# Mutating a nanobody against a Uma2 family endonuclease

The target is a Uma2 family endonuclease from Chryseolinea soli, or possibly one domain of it.

Target sequence: MLLPDLMVIAKANRTIIKEDAIHGRPDMIIEIFSPRESFHEARKRVLYQRFQIPEYHMVSPKTKETVSFILKDGKYTMSAYAHGKLHSAFLGNHTFEF

The binder is a 116-residue nanobody, numbered sequentially rather than by an antibody scheme.

Starting sequence: EVQLVESGGGQVETGGSLRLSCQASGSIDSIILMAWFRQRPGKEREFVATIWLGSGSATYGSSVKGRFTISRDNAKSTVYLQMNSLKPEDTAVYYCYAFLVDDESWGQGTQVTVSS

The predicted pose of the binder on its target:
Amino acid sequence: MLLPDLMVIAKANRTIIKEDAIHGRPDMIIEIFSPRESFHEARKRVLYQRFQIPEYHMVSPKTKETVSFILKDGKYTMSAYAHGKLHSAFLGNHTFEF
Amino acid sequence: EVQLVESGGGQVETGGSLRLSCQASGSIDSIILMAWFRQRPGKEREFVATIWLGSGSATYGSSVKGRFTISRDNAKSTVYLQMNSLKPEDTAVYYCYAFLVDDESWGQGTQVTVSS
């Protein structure tokens, strides 16, 4: 079982947060991407797509590359590719700079 | 789907140089980054270098940093690994890897042998 580096759960969806685990799907996942572990990251993306996580971001802190995916018809589509920025529709179309 | 074909492997003396090529074909627009991994005799497959095809940003494994350079030619759908100052411990099968929007792909590998 894979654990994401960061989960974001909307306040309206907080009922999936239980004392022992998350019982449901988060609204967004952010993974810290390491190029040396890129094949593990490919496996994680397949899993997150299978669970239908609406928004998924890969962030490489070293290169500042960010790749963002949204579900479209049950499959991830790349919604953004950015450098030093992360854009999230789920978080009110806000762009985070780093 | 994407196919990857490596070339440029071979035998070289310590201190020598080789240049590996990896040509991608198929659904190449789906490739986000490409990488080189290697498997030394009796060892697990290990990371060598990666390059983001959009920006050209590269990252290297600590054992090859300063000696190896990854580069791209997007017009030819090809990624290169320039290997300089080769050492016997660089002897390995070198694999090309592609990270796609919805999948991944591996090449079949090319042997590099560095003799003392």
């Amino acid at each position: 079982m894979l654990l994401p580096d960061l989960m974001v759960i909307a306040k309206a969806n907080r009922t999936i947060i239980k004392e022992d685990a998350i019982h449901g799907r988060p609204d967004m996942i952010i993974e810290i991407f390491s190029p040396r572990e890129s094949f593990h990251e490919a496996r994680k993306r397949v899993l997150y797509q299978r669970f239908q996580i609406p928004e998924y971001h890969m962030v490489s802190p070293k290169t500042k590359e960010t790749v963002s995916f949204i579900l479209k018809d049950g499959k991830y589509t790349m919604s953004a590719y950015a450098h030093g920025k992360l854009h999230s529709a789920f978080l009110g179309n806000h762009t985070f700079e780093f | 789907e994407v196919q990857l074909v490596e070339s440029g492997g071979g035998q070289v003396e310590t201190g020598g140089s080789l240049r590996l090529s990896c040509q991608a074909s198929g659904s190449i627009d789906s490739i986000i980054l490409m990488a080189w991994f290697r498997q030394r005799p009796g060892k697990e497959r290990e990371f060598v270098a990666t390059i983001w095809l959009g920006s050209g940003s590269a990252t290297y494994g600590s054992s090859v940093k300063g000696r190896f350079t990854i580069s791209r030619d997007n017009a030819k759908s090809t990624v290169y690994l320039q290997m300089n100052s080769l050492k016997p411990e660089d002897t390995a099968v070198y694999y090309c890897y592609a990270f796609l929007v919805d999948d991944e792909s591996w090449g079949q590998g090319t042997q590099v042998t560095v003799s003392s």

The target's site spans helical residues (S38, F39, E41, A42, R45), strand residues (M58, S60, E65, V67, F69, M78, Y81, H83) and loop residues (F33, P35, R36, K62, T63).

Every structure here, and every gain, loss or tie, is a computed estimate rather than a measurement. Each trial mutates the best design so far, which changes only when mutations are explicitly kept.

## Trial 1: Y to S at position 97

The starting nanobody has no reliable placement on the target, so its CDR3 residue Y97 has no assignable contacts. Does serine leave predicted binding better or worse?

Worse. The placement stays uncertain, so contacts cannot explain the decline.

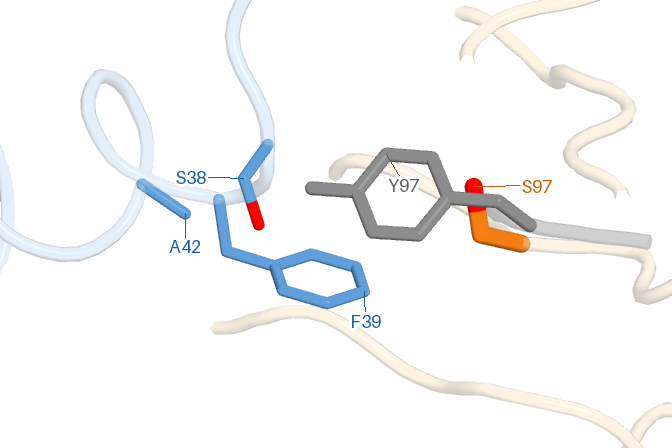
Y to S at position 97 beside target S38, F39 and A42, with the old side chain gray, the new one orange and target residues blue. Each close-up shows one of several predicted models, with close polar atoms joined by dashes; only those that persist from model to model count as bonds in the text.

## Trial 2: G to M at position 54, V to R at position 101

Neither G54 in CDR2 nor V101 in CDR3 has known contacts. If the starting design acquires both mutations, which way does predicted binding move?

Upward, most likely, and both are kept. A credible complex emerges: M54 rests against target Y81, while R101 lies along target M78 and forms a backbone hydrogen bond with target R45. Longer side chains may supply missing contact surface, though neither earns the credit alone.

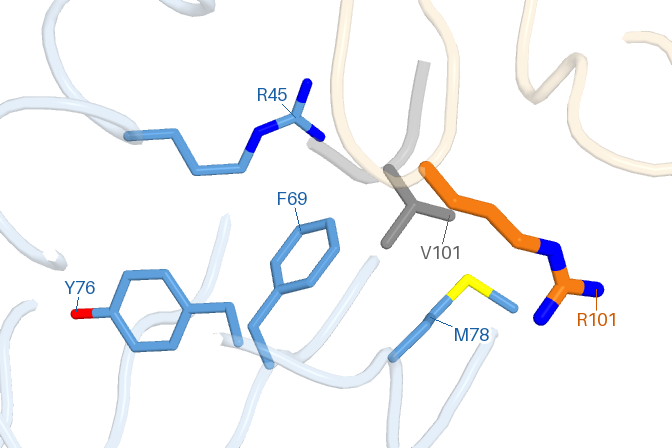
V to R at position 101, with target R45, F69, Y76 and M78.

## Trial 3: Y to P at position 97

Binder Y97 now touches target S38 and F39 and hydrogen-bonds to the S38 backbone. How does proline rate for predicted binding?

Very harmful, most likely. The model can no longer place the binder confidently. Like serine, proline lacks the aromatic ring that meets F39, and it may also distort the binder's strand.

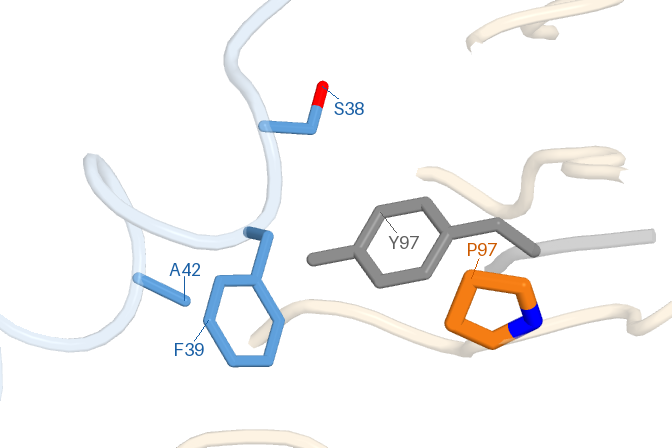
Y to P at position 97, with target S38, F39 and A42.

## Trial 4: D to Q at position 102, D to R at position 103

In CDR3, D102 grazes target R45 and D103 makes a backbone hydrogen bond with it. Is this variant predicted to bind better, worse or the same?

Far worse, with no dependable pose. Removing two negative charges and adding a positive one beside the target's arginine may create repulsion.

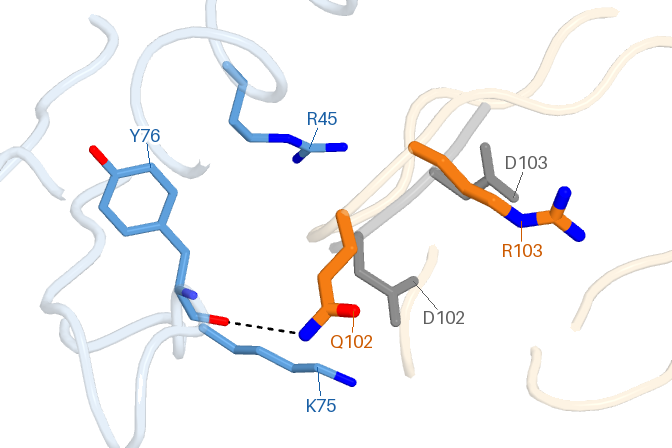
D to Q at position 102 and D to R at position 103, with target R45, K75 and Y76.

## Trial 5: F to Y at position 99, D to E at position 102

CDR3's F99 nestles among target E41, A42, R45 and M58, while D102 only brushes R45. Do these mutations strengthen or weaken predicted binding?

Neither; it looks about equal, and they are not kept. Y99 retains the same neighbors and hydrogen-bonds to R45, and E102 gains a backbone hydrogen bond with R45. Preserving ring and charge seems tolerated, but the added bonds bring no evident benefit.

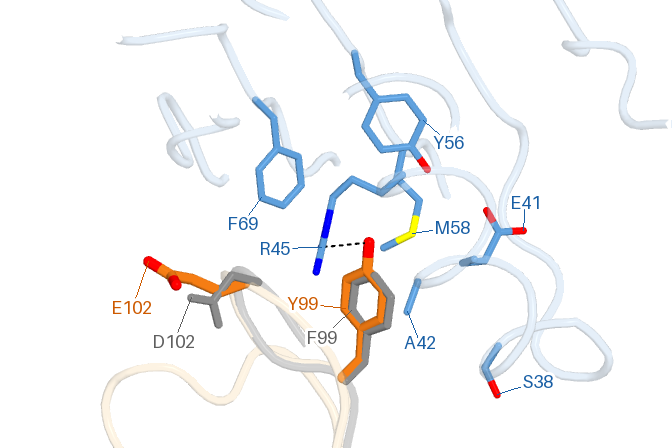
F to Y at position 99 and D to E at position 102, with target residues including E41, A42, R45 and M58.

## Trial 6: L to P at position 33, M to L at position 54

Binder L33, in CDR1, touches target F33, and binder M54 touches target Y81. With both replaced, where does modelled binding go?

Sharply downward, most likely. The pose becomes unreliable. Proline may bend CDR1, or branched leucine may fit Y81 less well than flexible methionine.

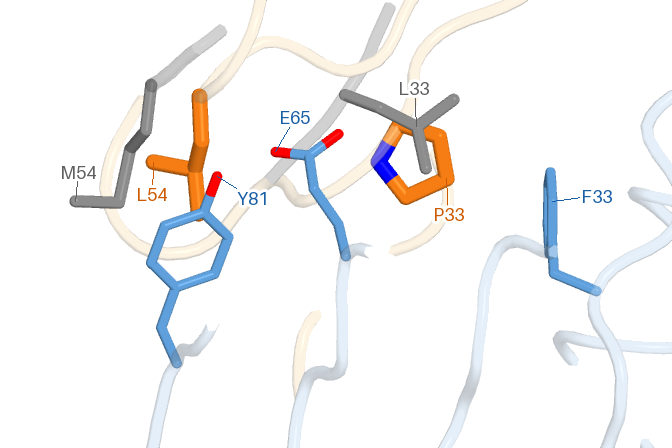
L to P at position 33 and M to L at position 54, with target F33, E65 and Y81.

## Trial 7: S to A at position 55, D to L at position 102

S55 in CDR2 hydrogen-bonds to target E65, and D102 sits at the edge of target R45. How does this pair rate for expected binding?

Strongly harmful, most likely, and no convincing complex remains. Alanine lacks the hydroxyl that suits E65, and leucine removes a negative charge near R45. Either could matter.

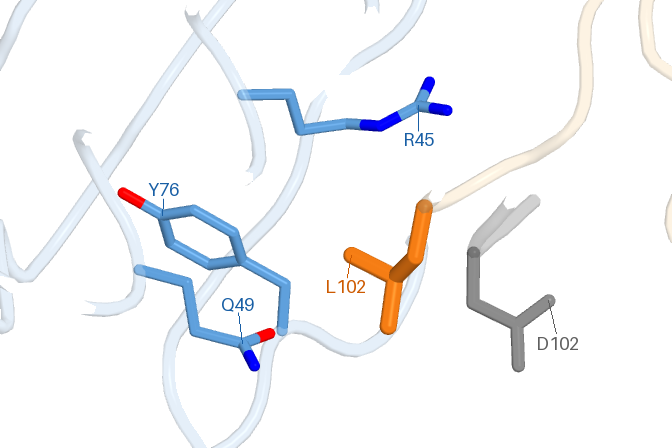
D to L at position 102, with target R45, Q49 and Y76.

## Trial 8: L to V at position 33, F to R at position 99

Binder L33 meets target F33, and binder F99 lies against target E41, A42, R45 and M58. Is the variant's predicted binding better, worse or unchanged?

Much worse, and its position on the target is uncertain. Valine shortens the reach toward F33, while arginine puts a positive charge beside R45 and greasy M58. Both are plausible causes.

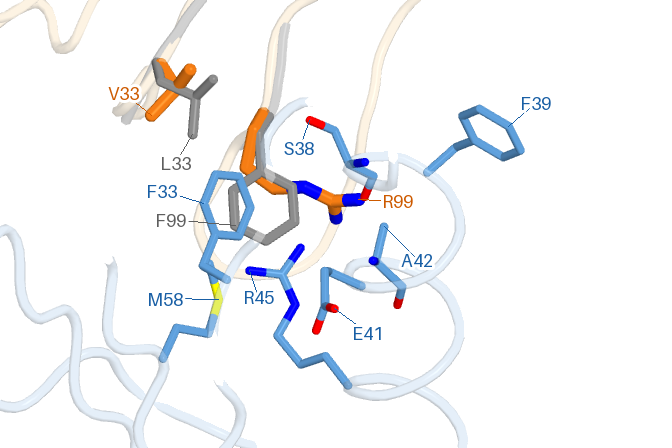
L to V at position 33 and F to R at position 99, laid onto the earlier design's pose, with target residues including F33, R45 and M58.

## Trial 9: R to M at position 101, D to Y at position 102

Binder R101 contacts target M78 and makes a backbone hydrogen bond with target R45, which D102 scarcely reaches. Does this pair help or hurt predicted binding?

It hurts, leaving no trustworthy pose. Methionine could in principle preserve both of R101's interactions, so contacts explain little. Replacing two charged residues with hydrophobic ones may unsettle CDR3.

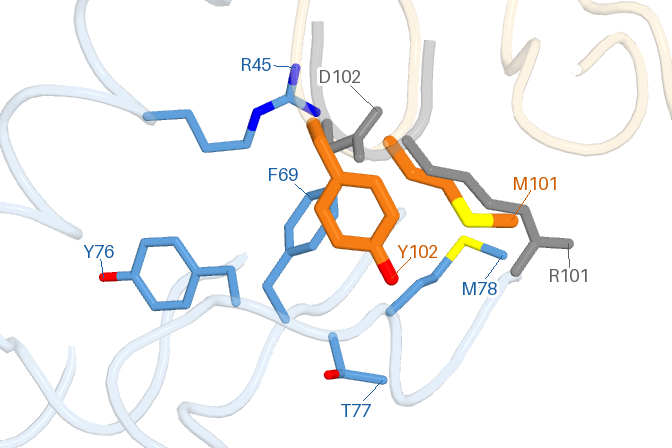
R to M at position 101 and D to Y at position 102, with target residues including R45, F69 and M78.

## Trial 10: S to R at position 57, D to G at position 103

S57 in CDR2 touches target T63, and D103 has its backbone hydrogen bond with target R45. If the best design so far takes both mutations, which way does predicted binding move?

Upward, most likely, and both are kept. R57 still touches T63, forms a salt bridge with target E65, and both leans on and hydrogen-bonds to target H83. G103 preserves the backbone bond, so an acid is unnecessary there. Arginine's reach and charge offer a likely explanation, although glycine may contribute.

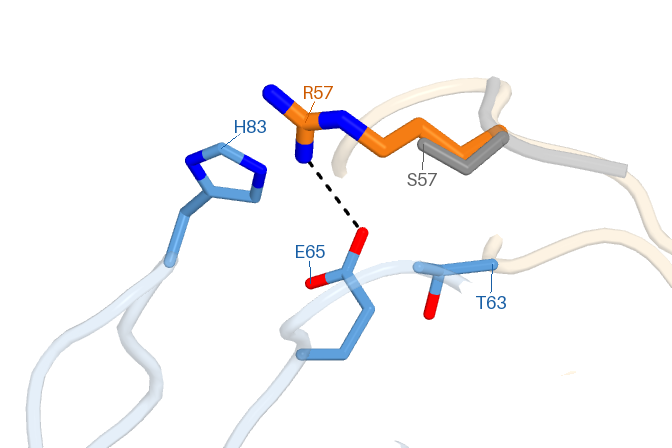
S to R at position 57, with target T63, E65 and H83.

## Trial 11: L to F at position 33

Binder L33 rests against target F33. How does phenylalanine rate for predicted binding?

Highly beneficial, most likely, and it is kept. The binder's new F33 touches both target F33 and S38, while binder Y97 gives up its contact and hydrogen bond with S38. This lone mutation earns the credit. A broad ring probably fills the space better than leucine, consistent with the poor showing of pairs containing the smaller valine or proline.

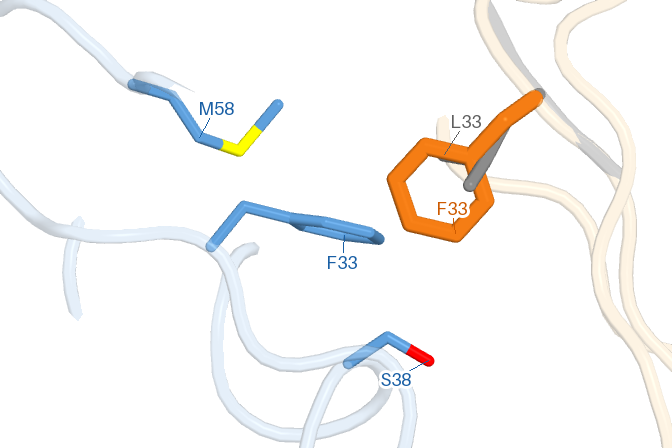
L to F at position 33, with target F33, S38 and M58.

## Trial 12: F to W at position 99

Binder F99 sits among target E41, A42, R45 and M58. Is the tryptophan variant predicted to be better, worse or the same?

Worse. W99 keeps those neighbors and also reaches target V67 and F69, but binder T50 loses touch with target P35. The larger ring may nudge the binder out of its fit, whereas tyrosine stays close to phenylalanine's size.

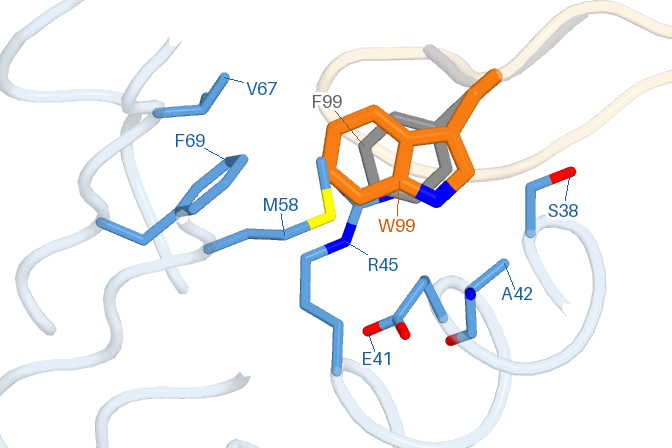
F to W at position 99, with target residues including R45, M58, V67 and F69.

## Trial 13: F to A at position 99, R to T at position 101

Binder F99 contacts target E41, A42, R45 and M58, and R101 engages target M78 and R45. Do these shorter side chains leave modelled binding better or worse?

Far worse. A99 only skims R45. T101 keeps the backbone bond but trades M78 for target F69, as does binder I32. Binder S55 gains a hydrogen bond to target Y81, while W52 loses Y81 and G103 loses its bond to R45. The missing ring probably leaves a gap, though threonine may share the blame.

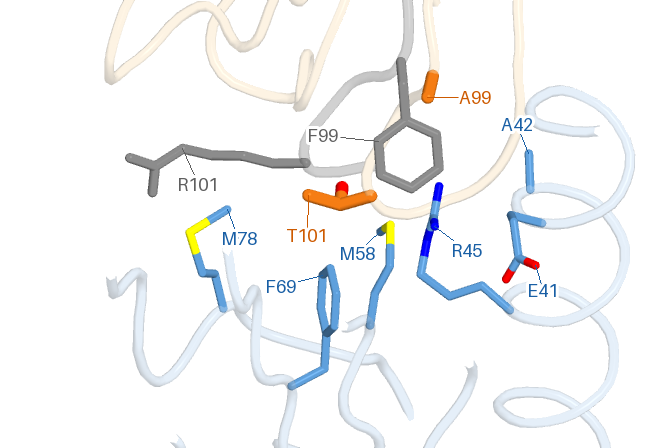
F to A at position 99 and R to T at position 101, with target residues including R45, M58, F69 and M78.

## Trial 14: T to A at position 50, T to Y at position 59

Both CDR2 threonines touch target P35. With both replaced, which direction does predicted binding take?

Steeply downward, most likely. Yet A50 and Y59 both still meet P35, and Y59 adds target K62. The contacts do not explain this loss.

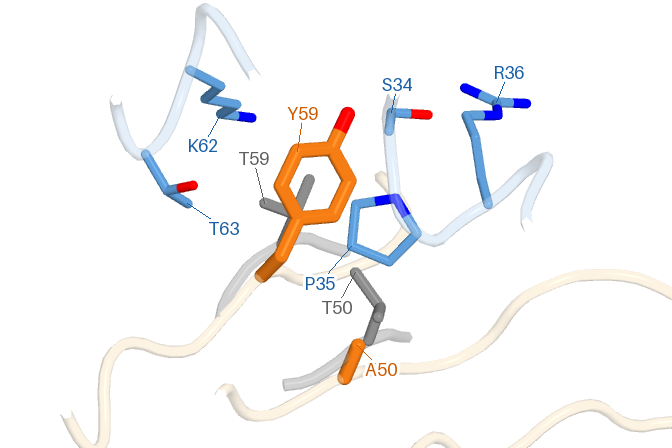
T to A at position 50 and T to Y at position 59, with target residues including P35, R36 and K62.

## Trial 15: Y to G at position 97, E to F at position 104

In CDR3, Y97 lies against target F39 and E104 against target A42. How does this pair rate for expected binding?

Severely harmful, most likely, with no settled pose. Glycine removes the ring beside F39, echoing the earlier losses at position 97, and phenylalanine may crowd A42.

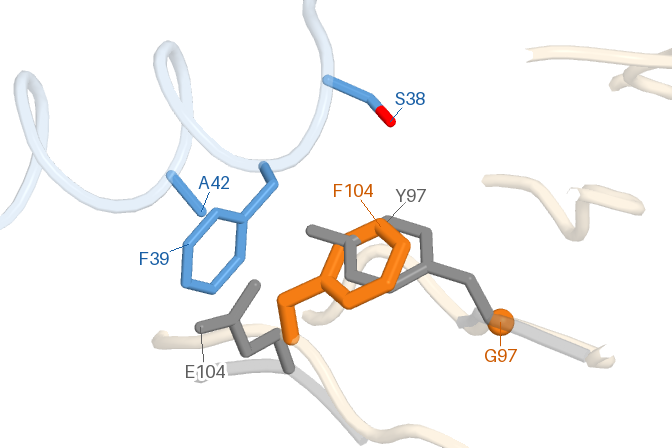
Y to G at position 97 and E to F at position 104, with target S38, F39 and A42.

## Trial 16: Y to E at position 97, G to M at position 103

Binder Y97 touches target F39, and G103 hydrogen-bonds through its backbone to target R45. Is this variant predicted to bind better, worse or the same?

Far worse, and it cannot be placed reliably. Glutamate is probably a poor partner for hydrophobic F39, and methionine may hinder the turn in CDR3.

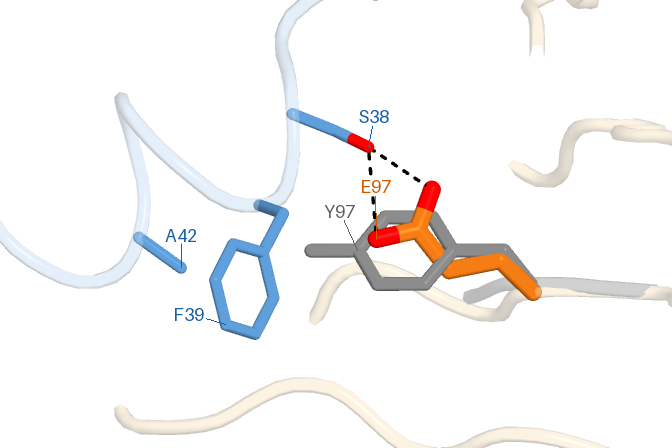
Y to E at position 97, with target S38, F39 and A42.

## Trial 17: R to Y at position 57, D to L at position 102

Binder R57 engages target T63, E65 and H83, while D102 lightly touches target R45. Does this pair leave predicted binding stronger or weaker?

Much weaker, without a credible pose. Tyrosine cannot form the salt bridge with E65. However, L102 also appears in the losing pair of trial 7, so the cause remains open.

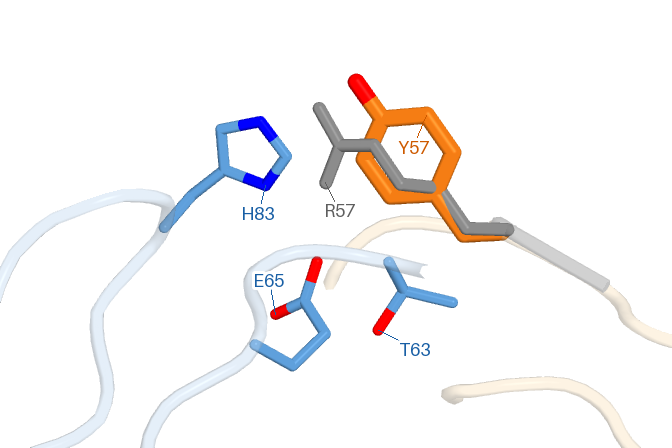
R to Y at position 57, with target T63, E65 and H83.

## The resulting design

The best design overall comes from trial 11. It carries L to F at position 33, G to M at position 54, S to R at position 57, V to R at position 101 and D to G at position 103. Its modelled interface is confident, and its predicted binding is far better than the start's.

Final sequence: EVQLVESGGGQVETGGSLRLSCQASGSIDSIIFMAWFRQRPGKEREFVATIWLMSGRATYGSSVKGRFTISRDNAKSTVYLQMNSLKPEDTAVYYCYAFLRDGESWGQGTQVTVSS

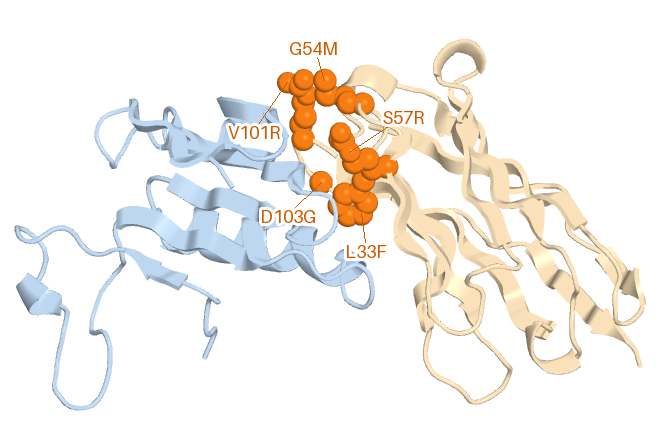
The final complex, with the target pale blue, the binder pale orange and side chains that differ from the start as orange spheres.

## What this target wants from a binder

The predictions favor well-sized aromatic rings: phenylalanine at binder position 33 against target F33 and S38, tyrosine at 97 against F39, and phenylalanine or perhaps tyrosine at 99 among E41, A42, R45 and M58. Binder F37 and W106 also surround target F39, F47 meets P35 and R36, and W52 spans F33, T63, E65, V67 and Y81, though these positions are untested.

In CDR2, the favored design has arginine at 57 and serine at 55 for target E65, methionine at 54 for Y81, and threonines at 50 and 59 for P35. In CDR3, it has arginine at 101 along target M78 and backbone hydrogen bonds from 100, 101 and 103 to R45, with an acid at 102 and glycine at 103. These preferences rest on paired mutations, so they are less certain.

The predictions argue against removing the ring at 97, enlarging 99 to tryptophan and, more tentatively, shrinking 33 or 99 or adding positive charge at 99 or 103. Extra contacts alone do not ensure better predicted binding.